Client: The target is a bacterial permuted papain-like amidase of the YaeF/YiiX, C92 family, possibly just one domain of it: MKHKYIYLIFTKTGTWLSSLIYTFSQTKYVHASISFDNKFTKMYSFGRTNPENPFSGGFVEENLYEGVYRKFSKCECLIYQVRVTEDQYFSLQEQVENFKKEKDKYKYNFIGLFGVLLNMPIKRKNHYFCSQFVSELLMNSNIFNYEKVPELISSNELLAIENKEIIYEGFINQCYRVPGLKGMANVVMEF

The starting minibinder is: SEAEAQAEEARDEVLVEAVSKYAVKYLKAKGFSDAQVGMFVSAFKFMFRMEILNDRADRKAKQ

A model of the two together, with the target as the first chain:
């Protein structure tokens, strides 16, 4: 049996929006991204297109060690390694490539994000919030099965994904991760 | 087009008002205080306003 790994990266920043979401939902990790390798220098999601402008938003290629994560010293993350088939892996890659080809047309679904807090599905053309994007890709590839549509799926609900292992939980500034676990001897993992 | 963008803004304004009214009912039923409900609705409307302003600025910068 041939399989590959993808990675789901859940992060927490100290922004006012994160605090609002926590107040109304008790969700610790408010952001979710997908990576196709364990370097985390190319993570795909929806988020700030300009790290200096909290109201900029769209399809982003993120680096766990740069941007908002470098700007804010107390960012935390939880990283899942998820086992998938080769077909599922390439299906995800194809979907991400389609977003990359037309990235300028996409915007962040701020209205929809508030809809999640109200259990109200709000789908807007070419607008996604982070967990909406991640869950849609995973569901389209038959990796994630859930009773809610993507526009109602929070980062917290993505934690229910199957065939996963936690490979890191802690502060991002203590995670310089290179491939292989040999370099992680000084990294604290929490469950 | 500018006309399509303005039409989308108008539709989103109607949506935001409808969502705000629902939020008051929903959050009160969940036991949130009037102050918390007010904070939520104010933050929601503020984010929408900033989204509109940012989108207009982006369109202007692309000409």
């Amino acid at each position: 049996m041939k399989h590959k790994y993808i990675y789901l990266i859940f992060t927490k920043t100290g922004t006012w929006l994160s605090s609002l979401i926590y107040t109304f939902s008790q969700t610790k990790y408010v952001h979710a991204s997908i990576s196709f390798d364990n370097k985390f220098t190319k993570m795909y999601s929806f988020g700030r297109t300009n790290p200096e402008n909290p109201f900029s938003g769209g399809f982003v290629e993120e680096n766990l060690y740069e941007g908002v994560y470098r700007k804010f010293s107390k960012c935390e993350c939880l990283i899942y390694q998820v086992r998938v088939t080769e077909d599922q892996y390439f299906s995800l890659q194809e979907q991400v490539e389609n977003f990359k080809k037309e990235k300028d047309k996409y915007k962040y679904n701020f209205i929809g994000l508030f809809g999640v807090l109200l259990n109200m599905p709000i789908k807007r053309k070419n607008h996604y919030f982070c967990s909406q994007f991640v869950s849609e890709l995973l569901m389209n590839s038959n990796i994630f099965n859930y009773e809610k549509v993507p526009e109602l799926i929070s980062s917290n609900e993505l934690l229910a994904i199957e065939n996963k292992e936690i490979i890191y939980e802690g502060f991002i500034n203590q995670c310089y991760r290179v491939p292989g676990l040999k370099g992680m001897a000084n990294v604290v993992m929490e469950f | 087009s500018e006309a399509e963008a303005q039409a989308e803004e108008a539709r989103d304004e109607v949506l935001v008002e409808a969502v705000s009214k629902y939020a008051v009912k929903y959050l009160k039923a969940k036991g949130f205080s009037d102050a918390q409900v007010g904070m939520f609705v104010s933050a929601f409307k503020f984010m929408f306003r900033m989204e509109i302003l940012n989108d207009r600025a982006d369109r202007k910068a692309k000409q």

How does it sit?

Consultant: All structures and outcomes here are computed, and none has been checked by experiment. Two binder helices cover a hydrophobic surface. Helix 1 runs along target I111, L118 and M120. On helix 2, F40 lies against target F24, F114, L117 and L118, and M47 against target W16, F55, F110 and F114. At the polar edge, binder D12 and E51 form salt bridges with target R124, and binder D55 and D58 with target K107. Each variant is compared with the parent sequence, meaning the best design so far.

Client: What do the binder substitutions F44Y and E51N do?

Consultant: They are predicted to be tolerated, with no gain, so the parent sequence stays. Tyrosine keeps the ring against target I111 and F114. Asparagine gives up the salt bridge to target R124 but hydrogen-bonds to the backbone of target F55, which may compensate.

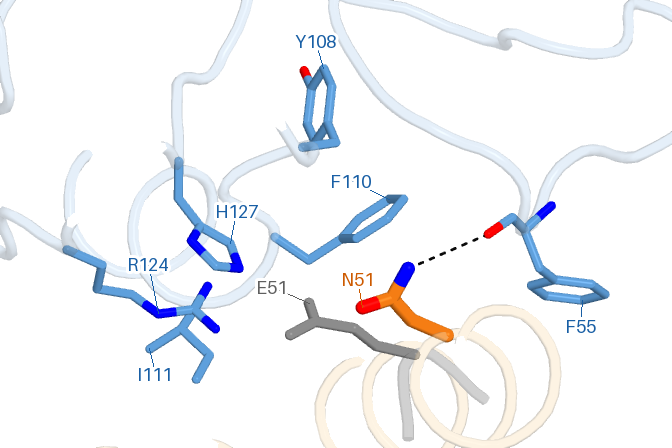
E51N, with the old side chain gray, the new one orange, and target residues including F55, F110 and R124 blue. In every panel, a dashed line is a polar contact in that particular model; the description keeps to bonds found in a majority of the models.

Client: And F40M with M50Q?

Consultant: Computed binding goes down sharply, and the binder has no reliable placement. F40 fills the patch around target F24 and F114 in the parent sequence, while M50 covers target F55. Losing the broad ring or putting an amide against a greasy surface could each be responsible.

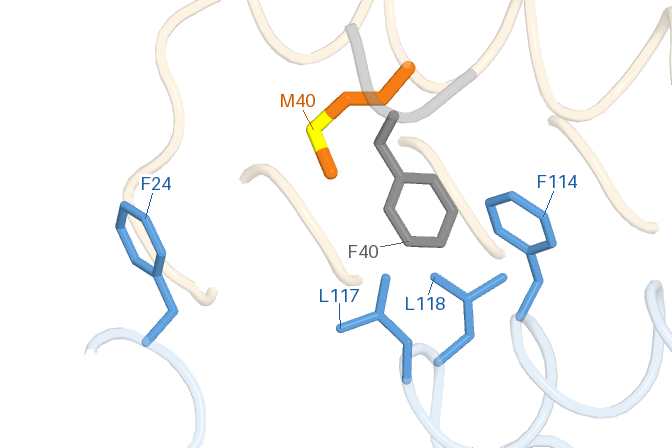
F40M beside target F24, F114, L117 and L118.

Client: How about L15V and L27V, in helix 1?

Consultant: That variant ranks far worse, without a trustworthy bound structure. Binder L27 reaches target F24 and L118, whereas L15 only grazes target I111 and I122. Shortening L27 is the likelier cause, though it is not isolated, and valine generally suits helices less well than leucine.

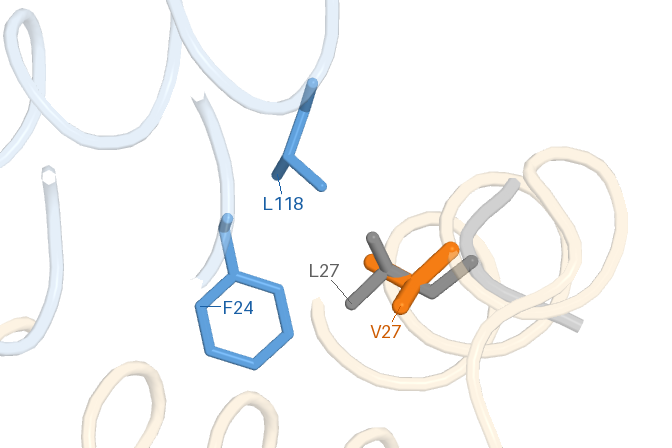
L27V with target F24 and L118.

Client: What happens with Y22I and Q36F?

Consultant: The pair is predicted to be severely damaging, leaving the binding mode uncertain. Binder Y22 originally rests on target L118 and M120, and Q36 on target F24. Isoleucine may lack the tyrosine's reach, or the new phenylalanine may crowd its neighbour.

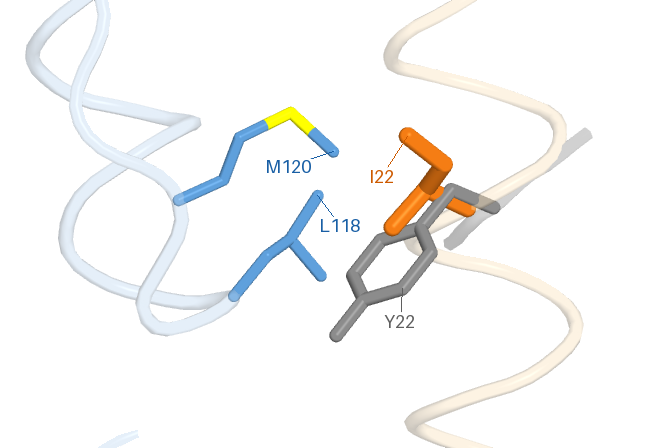
Y22I, laid onto the parent sequence's pose, with target L118 and M120.

Client: And Y26M with N54W?

Consultant: It ranks worse. Methionine still meets target L118. Tryptophan leans on target N53 but loses the asparagine's hydrogen bonds to that residue and the backbone of target F55. This target loop may prefer a small polar partner, although the lost ring at binder position 26 could also matter.

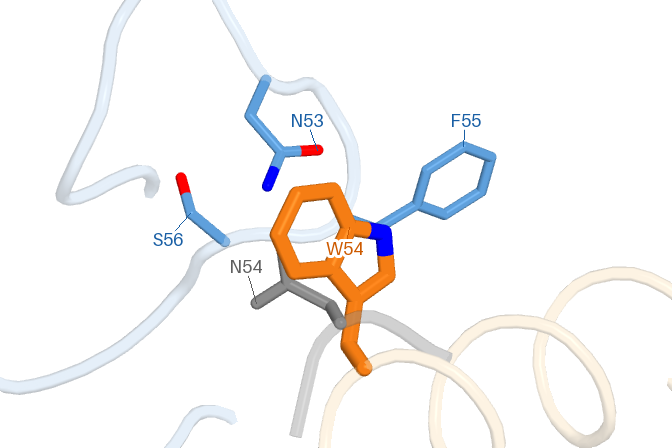
N54W near target N53, F55 and S56.

Client: What about L15M and M39R?

Consultant: Computed binding is about unchanged, and neither is kept. Methionine at 15 settles against target I111 and I122, which leucine hardly reaches. Arginine at 39 retains target L20 but loses F24. A small gain may offset a small loss.

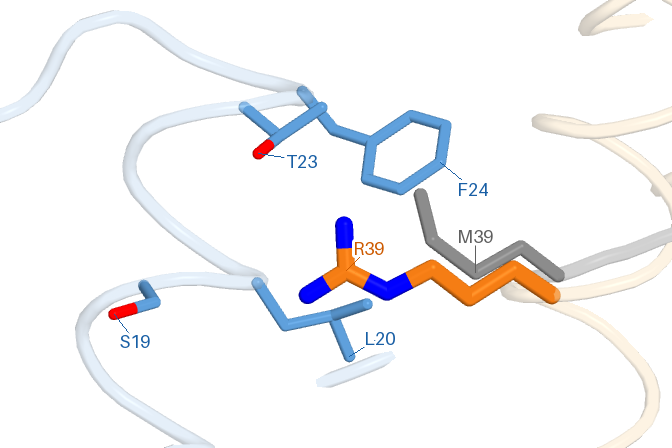
M39R with target S19, L20, T23 and F24.

Client: How do F40W and M47W fare?

Consultant: They rank far worse, and no dependable complex emerges. Both original residues sit in the middle of the hydrophobic interface and share target F114. Tryptophan may be too bulky at either site or both.

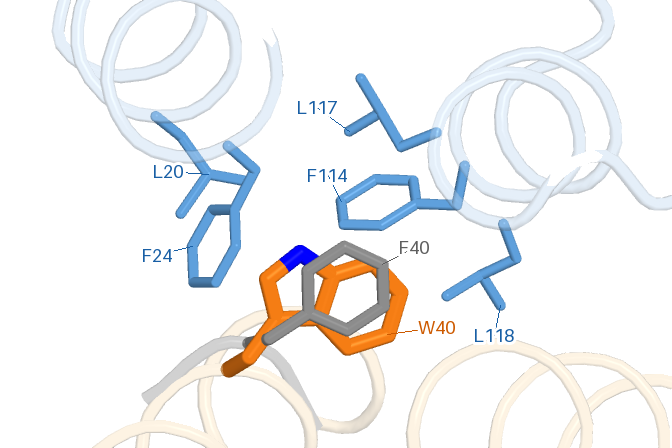
F40W, laid onto the parent sequence's pose, among target L20, F24, F114, L117 and L118.

Client: What comes of F32V and F46Y?

Consultant: The variant ranks level with the parent sequence and is not carried forward. In the loop between the binder's helices, valine scarcely reaches target F24, which F32 lies against. Tyrosine at 46 keeps the phenylalanine's contacts with target W16 and F55, suggesting that there is room for its hydroxyl.

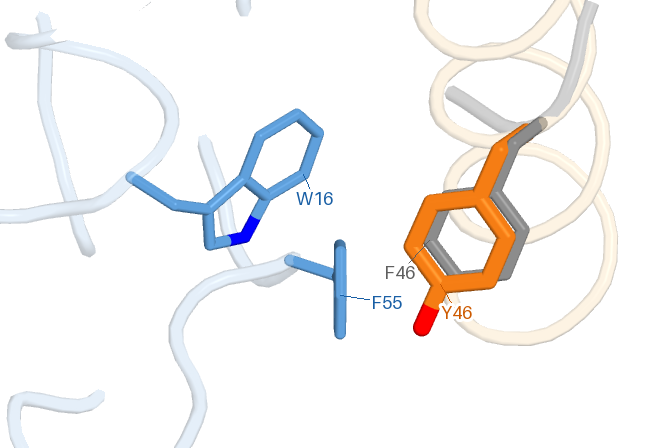
F46Y with target W16 and F55.

Client: And L27I with A43H?

Consultant: Computed binding goes down steeply, with no well-defined bound position. Binder A43 tucks against target W16, L20 and F114, where a larger, more polar histidine probably fits poorly. However, isoleucine branches near the backbone, as valine does in the earlier L27V variant, so position 27 may also fit less well against target F24 and L118.

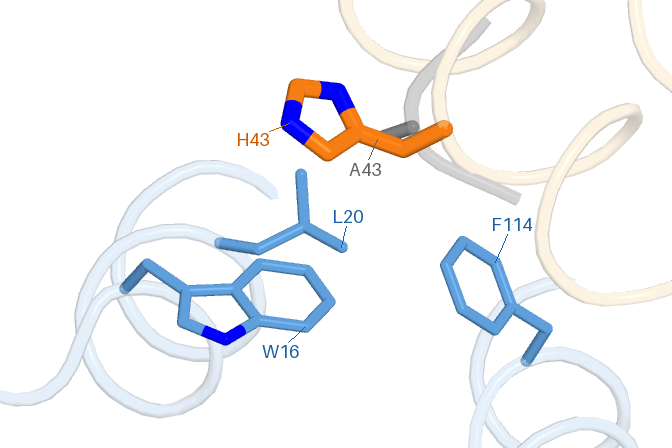
A43H among target W16, L20 and F114.

Client: What if F32V is paired with M39E?

Consultant: That combination is predicted to be damaging. Binder M39 covers target L20 and F24, but glutamate makes no lasting contact. Valine again falls short of target F24, and binder Q36 loses it too. Since F32V is tolerated alongside F46Y, suspicion falls on a carboxylate facing hydrophobic residues, or on the combined uncovering of target F24.

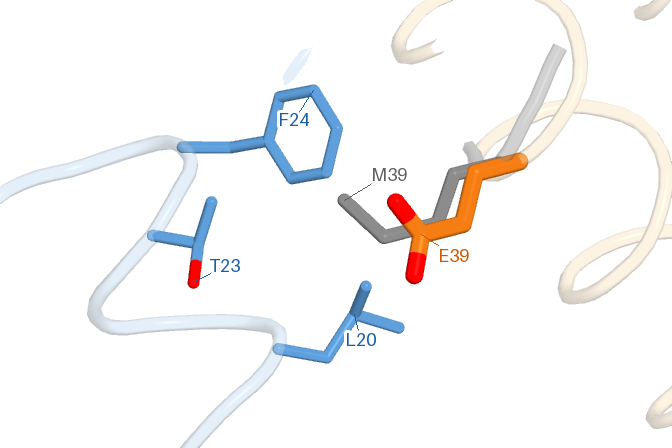
M39E near target L20, T23 and F24.

Client: What is the effect of F48S and N54T?

Consultant: They are predicted to be advantageous, and this variant becomes the parent sequence. Threonine keeps the hydrogen bond to target N53 and trades the one to the F55 backbone for close contact with target F55 and S56. Its hydroxyl and methyl groups plausibly suit this partly polar, partly aromatic loop. Serine at 48 still touches target I111 despite being much smaller, and binder L15 now lies against that residue too. Either substitution could supply the gain.

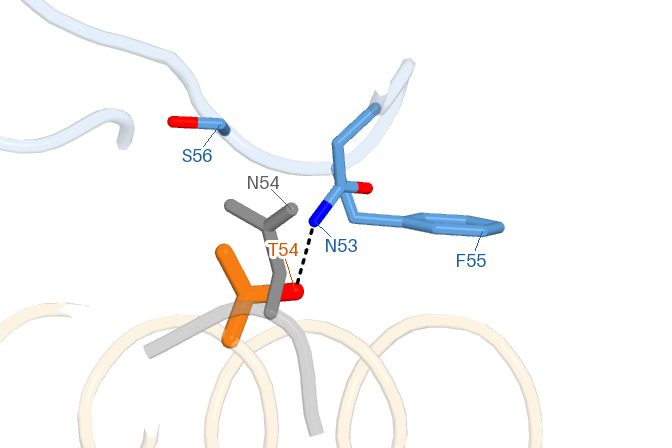
N54T beside target N53, F55 and S56.

Client: And D55N with D58E, further along helix 2?

Consultant: Computed binding goes up, so both join F48S and N54T in the parent sequence. Glutamate at 58 preserves the salt bridge to target K107 and adds a hydrogen bond to target S56, perhaps thanks to its extra length. Asparagine at 55 rests against target K107, as the aspartate does in the preceding parent sequence, and removing its charge may ease repulsion among the binder's nearby acids. Binder E51 also gains a hydrogen bond to the backbone of target I111. The two contributions cannot be separated.

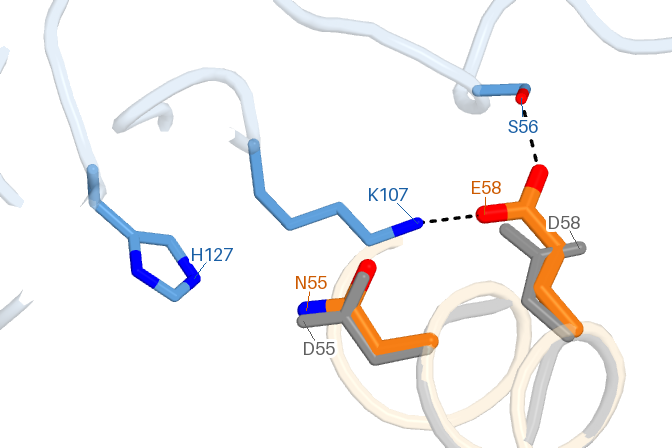
D58E and D55N with target S56, K107 and H127.

Client: How does a variant with Q36K and F44L compare?

Consultant: It ranks about the same, so the parent sequence stands. Lysine keeps target F24 and also reaches target T23. Leucine touches target I111 and F114 just as phenylalanine does, which suggests that position 44 can do without a ring. Elsewhere, binder E8 gains a hydrogen bond to target H127, while binder E51 loses its bonds to the backbone of target F110 and I111.

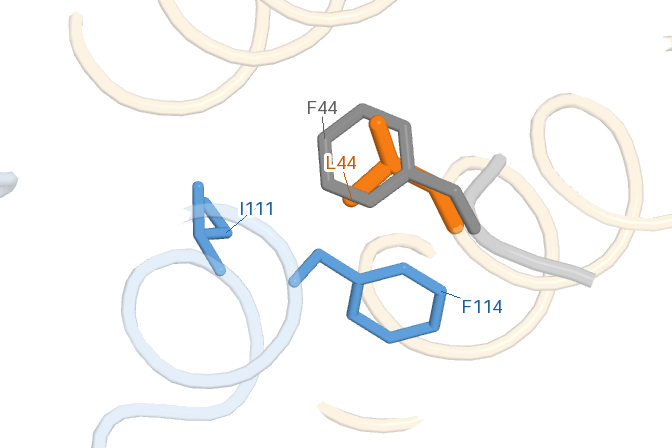
F44L against target I111 and F114.

Client: What about M47V and S48T?

Consultant: These are predicted to be tolerated, but bring no improvement and are not kept. Valine meets the same target residues as methionine, namely W16, F55, F110 and F114, and threonine stays on target I111. Binder D12 picks up contact with target I111, whereas binder A43 loses target F114 and binder E51 loses its backbone hydrogen bonds. Central as it is, position 47 appears to accept a smaller hydrophobic side chain.

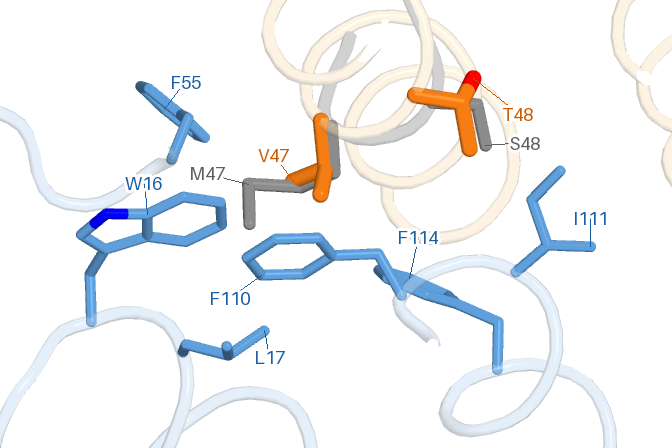
M47V and S48T among target W16, F55, F110, I111 and F114.

Client: And F32V together with M50I?

Consultant: Computed binding goes down. Isoleucine still touches target F55, but valine once more has little hold on target F24. Binder Q36 also comes away from that residue, and binder M39 and A43 from target L20, so this end of the interface seems to loosen. F32V may be a liability that shows only in some combinations, or a branched residue at 50 may shift helix 2.

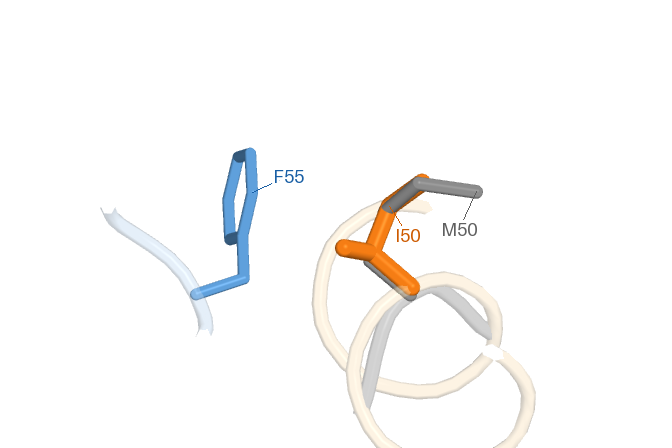
M50I next to target F55.

Client: What do Y22R and E51S do?

Consultant: They leave computed binding roughly where it is, and the parent sequence is retained. Arginine lies along target L118 and M120 as tyrosine does, and adds hydrogen bonds to the backbone of target L118 and N119. Serine keeps contact with target F110 but loses the salt bridge to target R124 and the hydrogen bonds to the backbone of target F110 and I111. The new bonds on helix 1 may balance those losses, or E51 may matter less than its contacts imply.

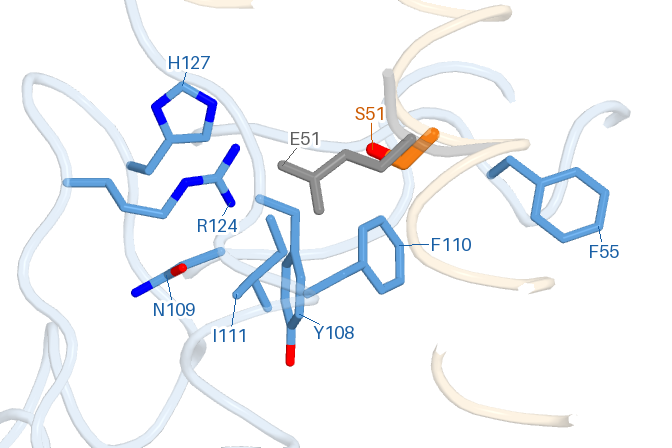
E51S with target residues including F110, I111 and R124.

Client: And V16L with F44Y?

Consultant: This variant ranks worse. Binder V16 sits on target I111, yet the larger leucine finds no stable contact, while tyrosine keeps target I111 and F114. New hydrogen bonds from binder E8 and N55 to target H127 do not rescue it. F44Y is tolerated in the earlier pairing with E51N, so V16L is the likelier cause, though the surrounding sequence differs.

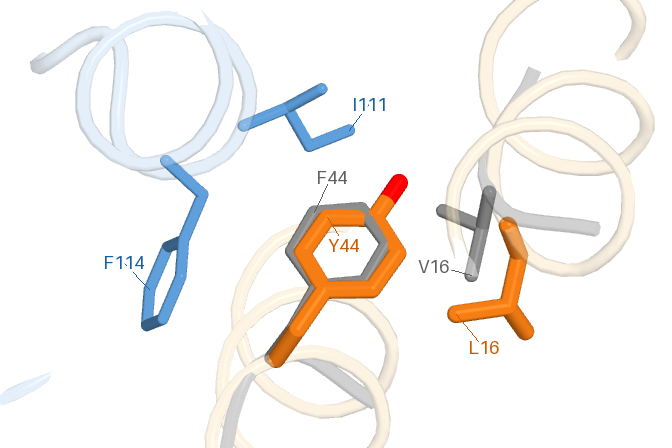
F44Y and V16L with target I111 and F114.

Client: Which design ranks best overall?

Consultant: The one carrying F48S, N54T, D55N and D58E. It ranks far better than the start, and its interface is predicted with confidence. Its sequence is: SEAEAQAEEARDEVLVEAVSKYAVKYLKAKGFSDAQVGMFVSAFKFMSRMEILTNRAERKAKQ

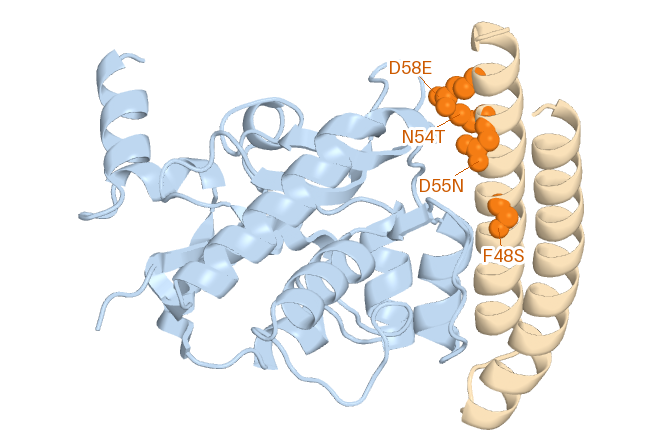
The whole final complex, with the target pale blue, the binder pale orange, and the side chains that differ from the start as orange spheres.

Client: So what does this target want from a binder?

Consultant: The predictions favor a closely fitted hydrophobic centre with a polar edge, though the substitutions come in pairs, so each single-position preference is an inference. In the centre, they favor phenylalanine at binder position 40, leucine at 27 and a small alanine at 43, covering target W16, L20, F24, F114 and L118. Around these, binder V16, Y26, F32, M39 and M50 are safest left alone. Position 22 appears to need a long side chain, such as tyrosine or arginine, across target L118 and M120. There is more freedom at 44, 46 and 47, where leucine, tyrosine and valine respectively are tolerated, and 48 can be small.

At the edge, the predictions favor threonine at binder position 54, asparagine at 55 and glutamate at 58, facing target N53, F55, S56 and K107. The salt bridge from binder E51 to target R124 seems replaceable. They argue against oversized residues in the centre or at 54, branching close to the backbone at 22 and 27, an acid at 39, and stripping several contacts from target F24 at once.